Designing a minibinder for a bacterial phosphoribosylanthranilate isomerase

A protein surface made largely of loops poses a mixed chemical problem: nonpolar side chains lie among charges and exposed backbone groups, and a binder must cover the former without leaving the latter short of partners. This site on bacterial N-(5'-phosphoribosyl)anthranilate isomerase presented such a surface to a helical minibinder of 78 residues.

Target sequence: MVKVKICGITDLRDALKAHELGADFVGFIFFENSPRRMDVEHARVIIEDLPEDLAKVGLFFNQDFENVKSTAGKCHLDIIQLHGDEDPDYCRRLSGDFRIIKSFKVKDDSSLKVVDDYDEVDYYLFDTYLEGVPGGTGVSFDWDIISGRPFKKPVFLAGGLTPGNVREAINKAFPYAVDVASGVERSPGKKDYRLLKEFIYNAKKI

Starting binder: MEEFRRRLFEISYELMERAEGATSEEEVEEYGREFERRFNRAVEELGITDREAIKEHFRVFFTRLQAVLEDNLKWRQR

Computed backbone of the complex, before any changes:
Amino acid sequence: MVKVKICGITDLRDALKAHELGADFVGFIFFENSPRRMDVEHARVIIEDLPEDLAKVGLFFNQDFENVKSTAGKCHLDIIQLHGDEDPDYCRRLSGDFRIIKSFKVKDDSSLKVVDDYDEVDYYLFDTYLEGVPGGTGVSFDWDIISGRPFKKPVFLAGGLTPGNVREAINKAFPYAVDVASGVERSPGKKDYRLLKEFIYNAKKI
Amino acid sequence: MEEFRRRLFEISYELMERAEGATSEEEVEEYGREFERRFNRAVEELGITDREAIKEHFRVFFTRLQAVLEDNLKWRQR
């Protein structure tokens, strides 16, 4: 079955509900300018109360290397997601200590030219590119852009996913995992449990 | 061609699920061989004759399957 990541967790109850419903990953956002940004100490307390078999992902955007390492260690993160312009050397320096997702903004086929330069990451994540918008727009990119590509790392598919479109996205992109934030929320950083259930059921239904 | 791709998705996700318990390189290799056998059977059963399409689809689906199998093995050997 495809794996499911629920991103933008801001409280324990939402993370526990996501896990109960079958989510495999939960994401905590540590960069500025996100309405879902978490305080490091608060995220640590939440993570300490989460099941071991739920993967804990921390999201970072063009941040100082030592700050990323410190936050990941304090929070006991399983995975670091690099959501900015971090280059292959940055990823390589980090890879010895953590599993890494590198995010790429996809506009068209040319957006994928640099992906193979990222040999020292564990996963790729593909998200929607919109000029002048930092991400999380609720708009999907053309999934056929990635459908015919033989990626050497497992693929997370993100960008505008909802309970209504996730099956089409899976059938076109053939991802390892799907990633959702706003598509299952009642407001930024607060999950809607009916949408969570519908999303996870539709994603894992074969 | 849509039916061929749908068949390949089913094969791939089934093998990924079964392989979650894989603990050795030998098991990973056996899943790769099983994918190849089922891929070839699908080609024959669906009458796919476009050699370039066959090659391209095998490369795409096999490479992505191997990426997942190798990731599973890496984290079980930690």

All structures and binding effects described here were predicted by computation, not measured. Each candidate carried mutations chosen by a script and was compared with the parent sequence, the best design up to that point. Mutations always belong to the binder, as do all residues not identified as the target's.

Candidate 1. F9→Q in helix 1, R64→K in helix 3 and R76→A in a loop together ranked far lower. R64 had hydrogen-bonded to the target backbone at I146, R149, A173 and F174; lysine kept only the bond to A173, probably because its amine cannot span as many acceptors as a guanidinium group. Q9 gained a backbone bond to target N171, and position 76 had no lasting contact in either form.

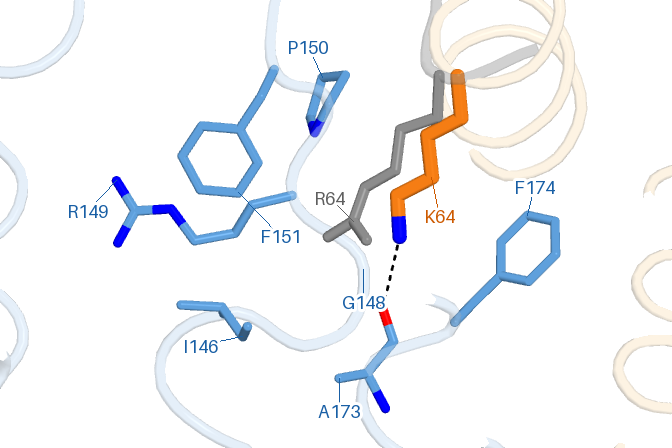
R64→K near target I146, R149, A173 and F174, with the old side chain gray, the new one orange and target residues blue, as in all close-ups. Here and below, any dashes link polar atoms that lie close in one sampled model; the text goes by what most predictions agree on, which may be fewer bonds.

Candidate 2. With E56→D, V60→P and D71→E, all in helix 3, the modelled interface deteriorated. E71 stayed near the negative charge of target D122 and lost the hydrogen bond to target Y123. P60 kept contact with target G148 but not R149, and proline may also have strained the helix. Position 56 had only grazed the target.

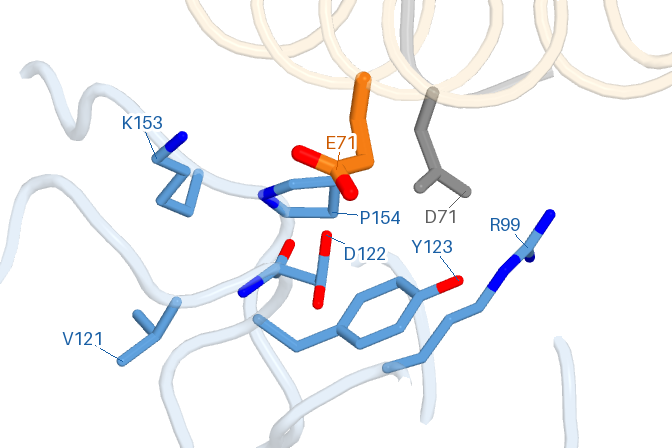
D71→E beside target D122, Y123 and P154.

Candidate 3. The combination of S12→A and Y13→F in helix 1 with W75→L in helix 3 underperformed in silico. Without a hydroxyl, F13 could not bond to the backbone of target P175. A12 lost contact with target F174, and the smaller L75 reached target R99 but no longer D122. Any of these losses could have contributed.

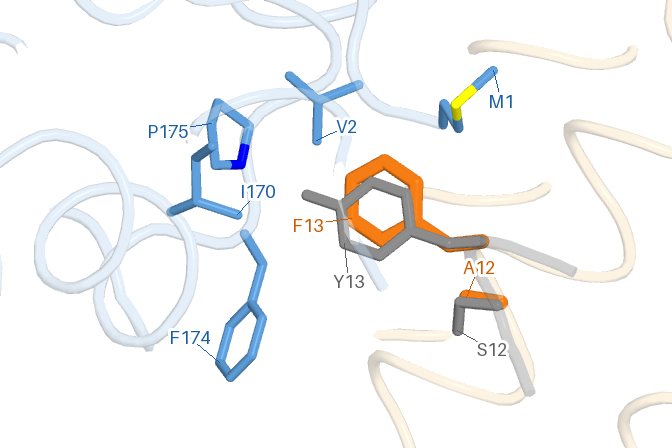
Y13→F and S12→A near target V2, F174 and P175.

Candidate 4. R64→T, made alone, came out far behind in the prediction. Threonine still lay against target F174 but made none of arginine's hydrogen bonds, and new backbone bonds from binder R5 and R59 did not compensate. This isolated position 64, where the likely need was a long side chain able to donate to backbone carbonyls in the target's loops.

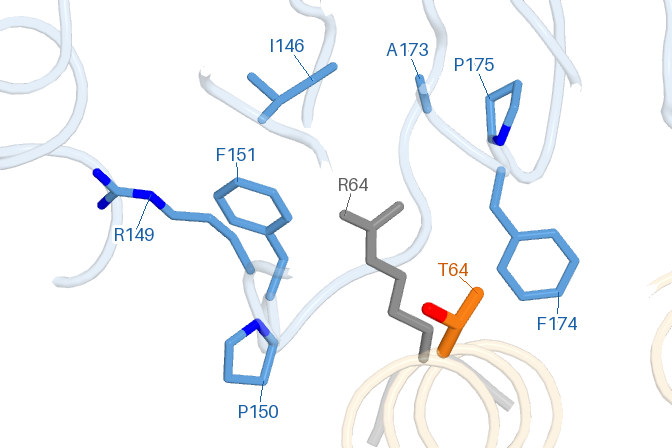
R64→T among target I146, R149, A173 and F174.

Candidate 5. R5→T in helix 1, with R59→E and F61→Y in helix 3, ranked higher and became the parent sequence. The contacts did not explain the gain. Before and after, position 59 rested on target P150, position 61 met target F174, and position 5 had no persistent partner.

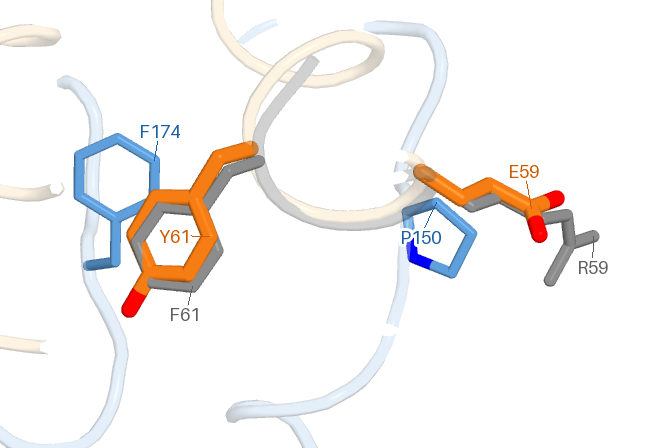
F61→Y and R59→E with target P150 and F174.

Candidate 6. F9→N, the reversion Y61→F and V68→L in helix 3 made the modelled interface deteriorate sharply. V68 had fitted against target P154 and Y176, whereas leucine held neither, suggesting a poor match in shape. Binder positions 61 and 16 both lost target F174. N9 kept that contact and added a backbone bond to target N171, so it was not necessarily at fault.

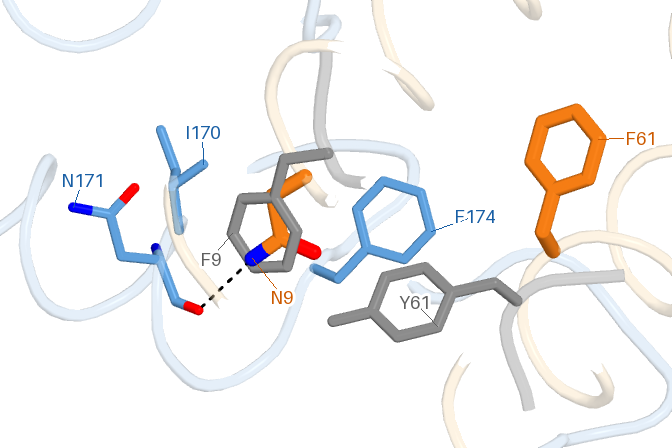
F9→N and Y61→F near target I170, N171 and F174.

Candidate 7. R64→E, A67→Y and V68→L, all in helix 3, ranked far lower. No reliable placement on the target emerged, so the new contacts were unknown. Plausibly, glutamate could not replace arginine as a donor to backbone carbonyls, and tyrosine was too bulky where A67 had nestled against target K152, K153 and P154.

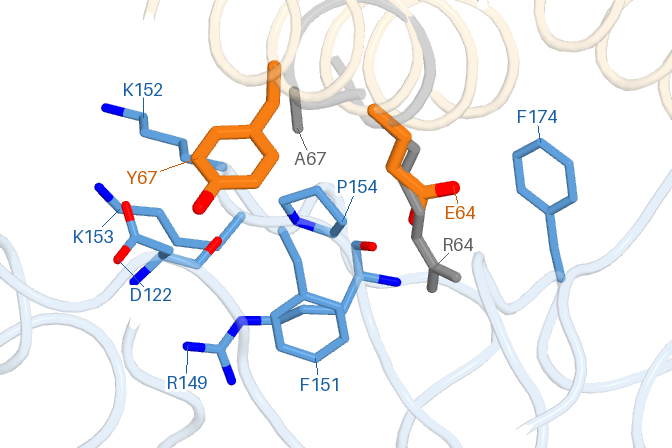
R64→E and A67→Y laid onto the parent's pose, near target K152, K153, P154 and F174.

Candidate 8. Y13→F and E17→R in helix 1, together with V68→F, underperformed badly in silico. F13 retained target M1 but lost V2, F174 and the backbone bond to P175. F68 kept target Y176 without P154. R17 reached target I206, which apparently did little to offset the losses on both helices.

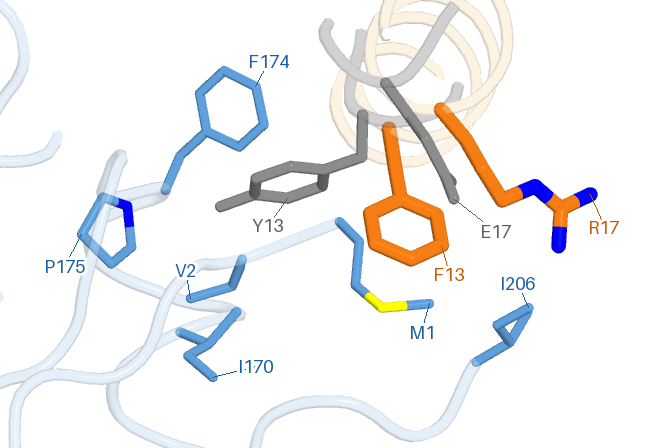
Y13→F and E17→R near target M1, V2, P175 and I206.

Candidate 9. The single mutation D71→V came out ahead in the prediction and was carried forward. Aspartate had hydrogen-bonded to target Y123, but at the price of sitting near the like charge of target D122. Valine lay against both and against target P154, while binder W75 gained a hydrogen bond to target D122 and contact with target F98. Removing the repulsion probably outweighed losing the original bond.

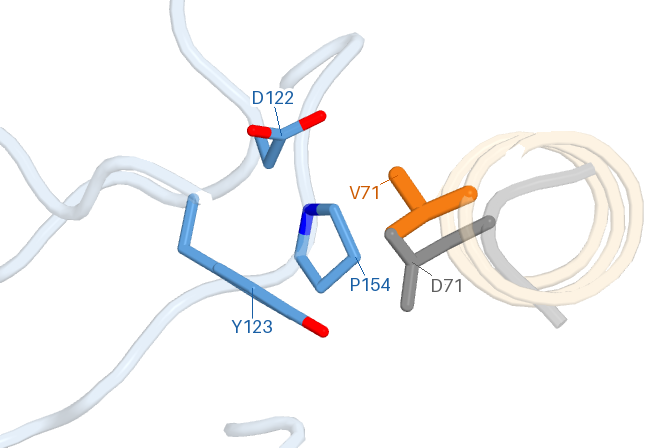
D71→V beside target D122, Y123 and P154.

Candidate 10. With F9→V, S12→G and R64→Y, the design fell far behind in the prediction. Y64 touched target F174 but reproduced none of arginine's backbone bonds, suggesting that bulk was no substitute for them. The smaller V9 lost target N171, and G12 only brushed target F174.

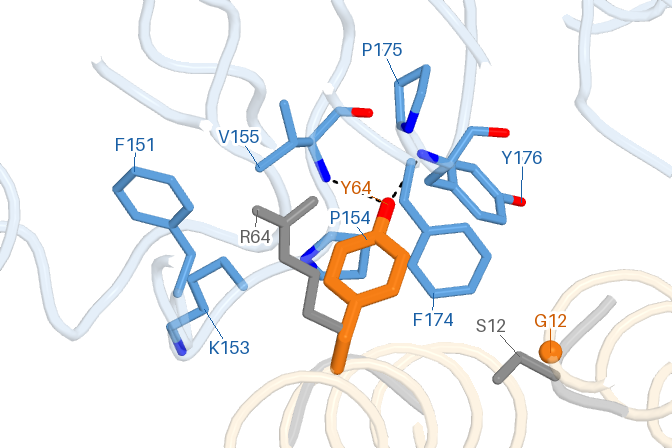
R64→Y and S12→G near target F151, F174 and P175.

Candidate 11. V60→I, R64→V and K74→R, all in helix 3, ranked far lower. R74 preserved the salt bridge to target D122, and I60 kept target G148 while losing R149. The likeliest cause was V64, whose hydrocarbon side chain met target F174 but could offer no hydrogen bonds.

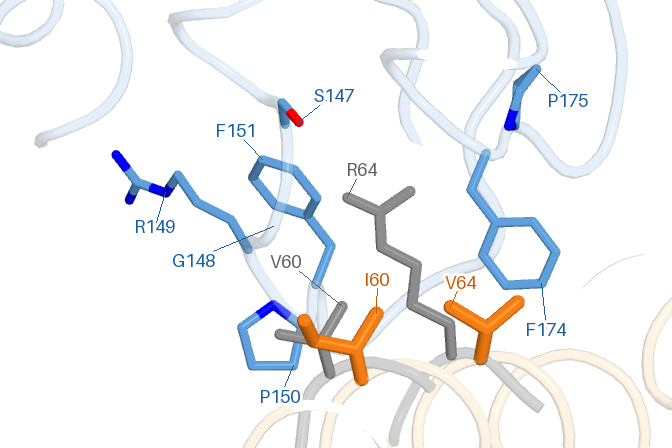
R64→V and V60→I near target G148, R149 and F174.

Candidate 12. The modelled interface deteriorated greatly with F9→Y, Y13→H and R64→N. Although polar, N64 seemed too short, only skimming the target loops that arginine had bonded to. H13 retained just target M1. Y9 took over the backbone bond to target P175, but that did not rescue the candidate.

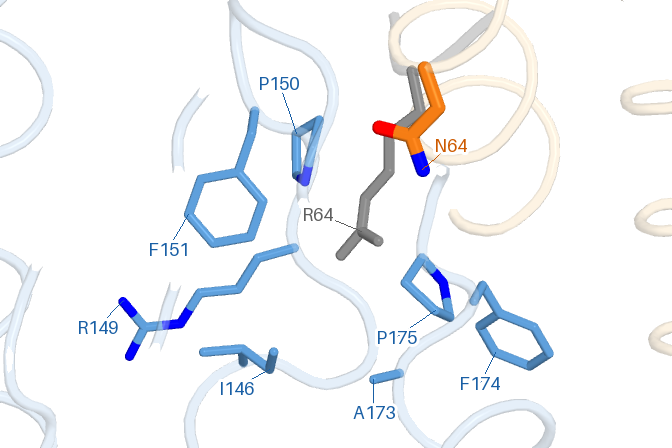
R64→N among target R149, P150, F151 and F174.

Candidate 13. F9→N and S12→G, joined by N72→Y in helix 3, outperformed the parent sequence in silico and were all kept. N9 bonded to the backbone of target N171 while staying on F174. G12 made only glancing contact with target F174, as did Y72 with target K3 and Y176. Nearby, binder Y13, M16 and E17 gained contacts with target P175, F174 and M1, respectively, so smaller side chains may have let helix 1 settle differently. Both F9→N and S12→G had appeared in losing candidates, a reminder that a group's result need not apply to each member.

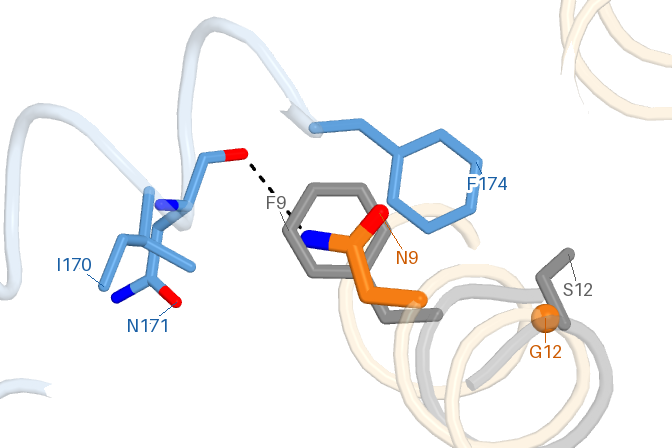
F9→N and S12→G beside target I170, N171 and F174.

Candidate 14. E59→I, T63→D and W75→E, all in helix 3, came out behind in the prediction. Tryptophan had covered target G96, F98, R99 and D122, with a hydrogen bond to the last. Glutamate formed a salt bridge with target R99 and a bond to target Y123, perhaps a poor exchange for that broad ring. D63 stayed on target P150, while I59 scarcely reached it.

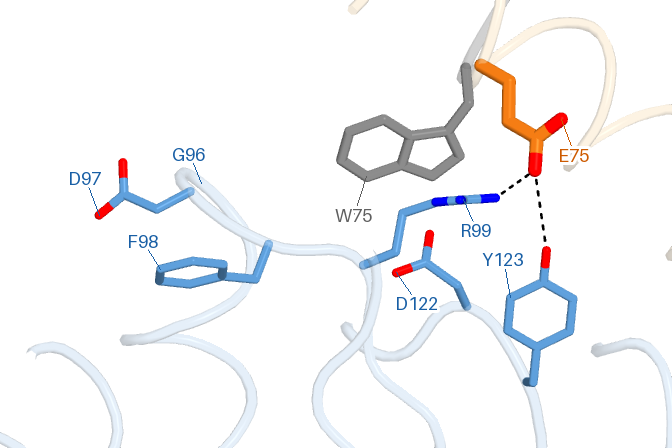
W75→E near target G96, F98, R99, D122 and Y123.

Candidate 15. N9→E and M16→V in helix 1, plus K74→E, ranked far lower. Charge reversal at position 74 turned a salt bridge with target D122 into a probable repulsion. E9 also lost the backbone bond to target N171, and V16 met target Y176 instead of F174, so the cost could not be assigned to one mutation.

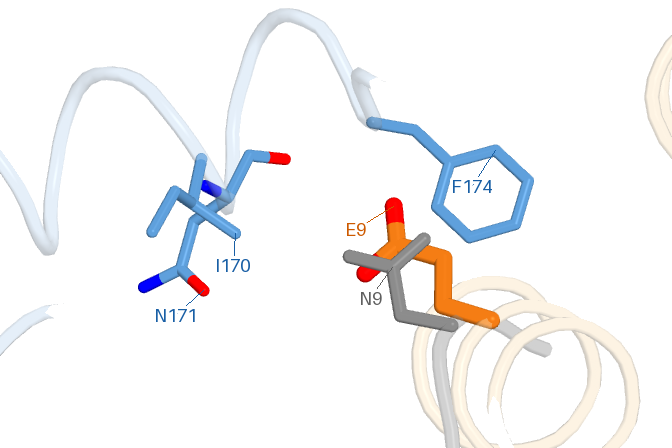
N9→E beside target I170, N171 and F174.

Candidate 16. The set Y13→E, M16→R and V68→T underperformed in silico. E13 formed a salt bridge with target R167 but gave up most of the ring's packing, and R16 supplied the backbone bond to target P175 in its place. T68 lost target P154. The new polar contacts apparently did not repay the lost nonpolar coverage.

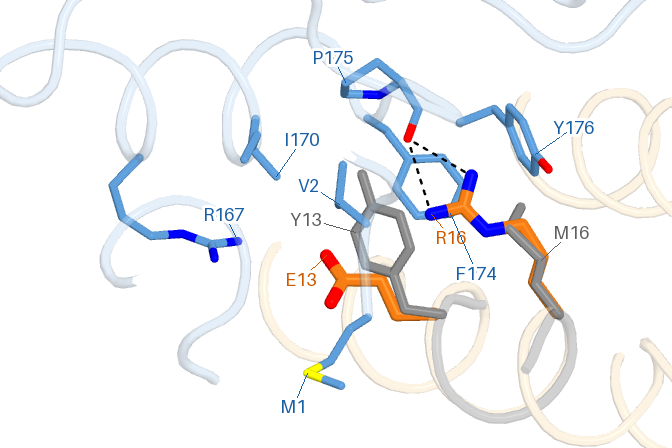
Y13→E and M16→R near target V2, R167, F174 and P175.

Candidate 17. After Y13→R, A67→V and Y72→F, the modelled interface deteriorated steeply. R13 kept the backbone bond to target P175, yet its packing shrank to target V2 alone. V67 had the same neighbours as alanine, F72 rested on target Y176, and binder R64 lost a backbone bond to target S147. The pattern suggested that the ring of Y13 mattered alongside its hydroxyl.

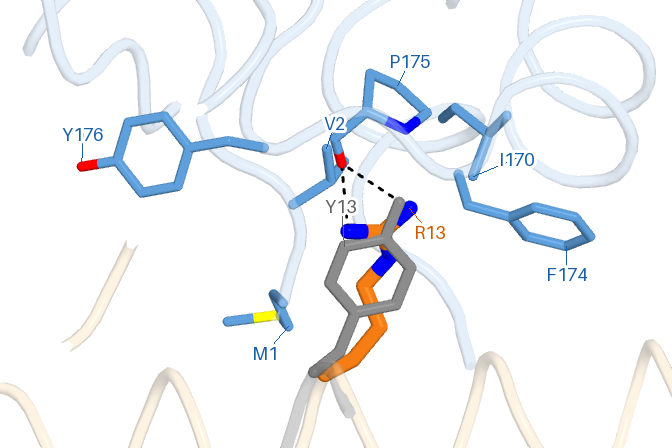
Y13→R among target M1, V2, I170, F174 and P175.

Candidate 18. E10→A in helix 1, with E70→F and V71→N in helix 3, ranked about level, and the parent sequence was retained. Positions 10 and 70 had no stable target contact before or after. N71 kept valine's packing and hydrogen-bonded to target Y123 and the backbone of target D122, though some contacts elsewhere were lost. This fitted the idea that position 71 benefited more from neutrality than from being nonpolar.

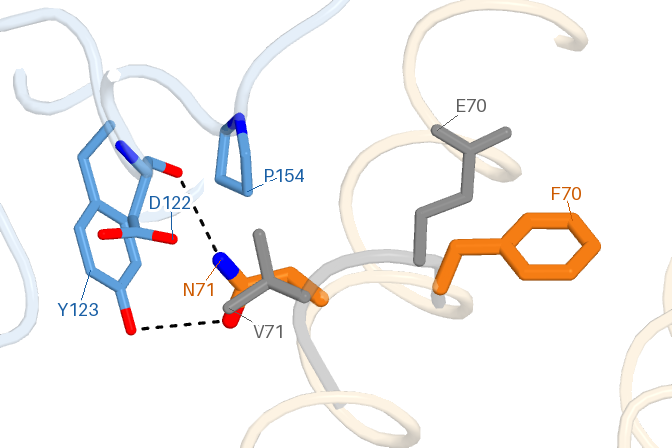
V71→N and E70→F with target D122, Y123 and P154.

The best design was candidate 13, which ranked far higher than the start and had a confidently predicted interface. It carried R5→T, F9→N, S12→G, R59→E, F61→Y, D71→V and N72→Y.

Final binder: MEEFTRRLNEIGYELMERAEGATSEEEVEEYGREFERRFNRAVEELGITDREAIKEHFEVYFTRLQAVLEVYLKWRQR

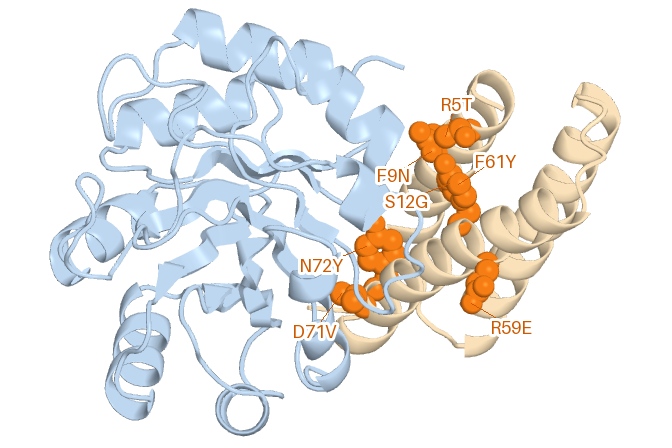
The final complex, with the target pale blue, the binder pale orange and side chains that differ from the start as orange spheres.

Above all, the predictions favored arginine at binder position 64, donating hydrogen bonds to the target backbone at I146, S147, R149, A173 and F174. Every candidate that replaced it fell far behind. They also favored tyrosine at 13, whose ring covered nonpolar surface while its hydroxyl bonded to target P175. Both residues touched target F174, a hub also surrounded by binder N9, M16 and Y61.

Further along helix 3, the predictions favored compact side chains at 67 and 68 against target P154, an uncharged residue at 71, a positive charge at 74 facing target D122, and a broad tryptophan at 75. Only positions 64 and 71 were tested alone, so the other preferences remained less certain. The modelled results argued against acidic side chains near target D122, against enlarging V68, and against trading a well-seated aromatic ring for a salt bridge.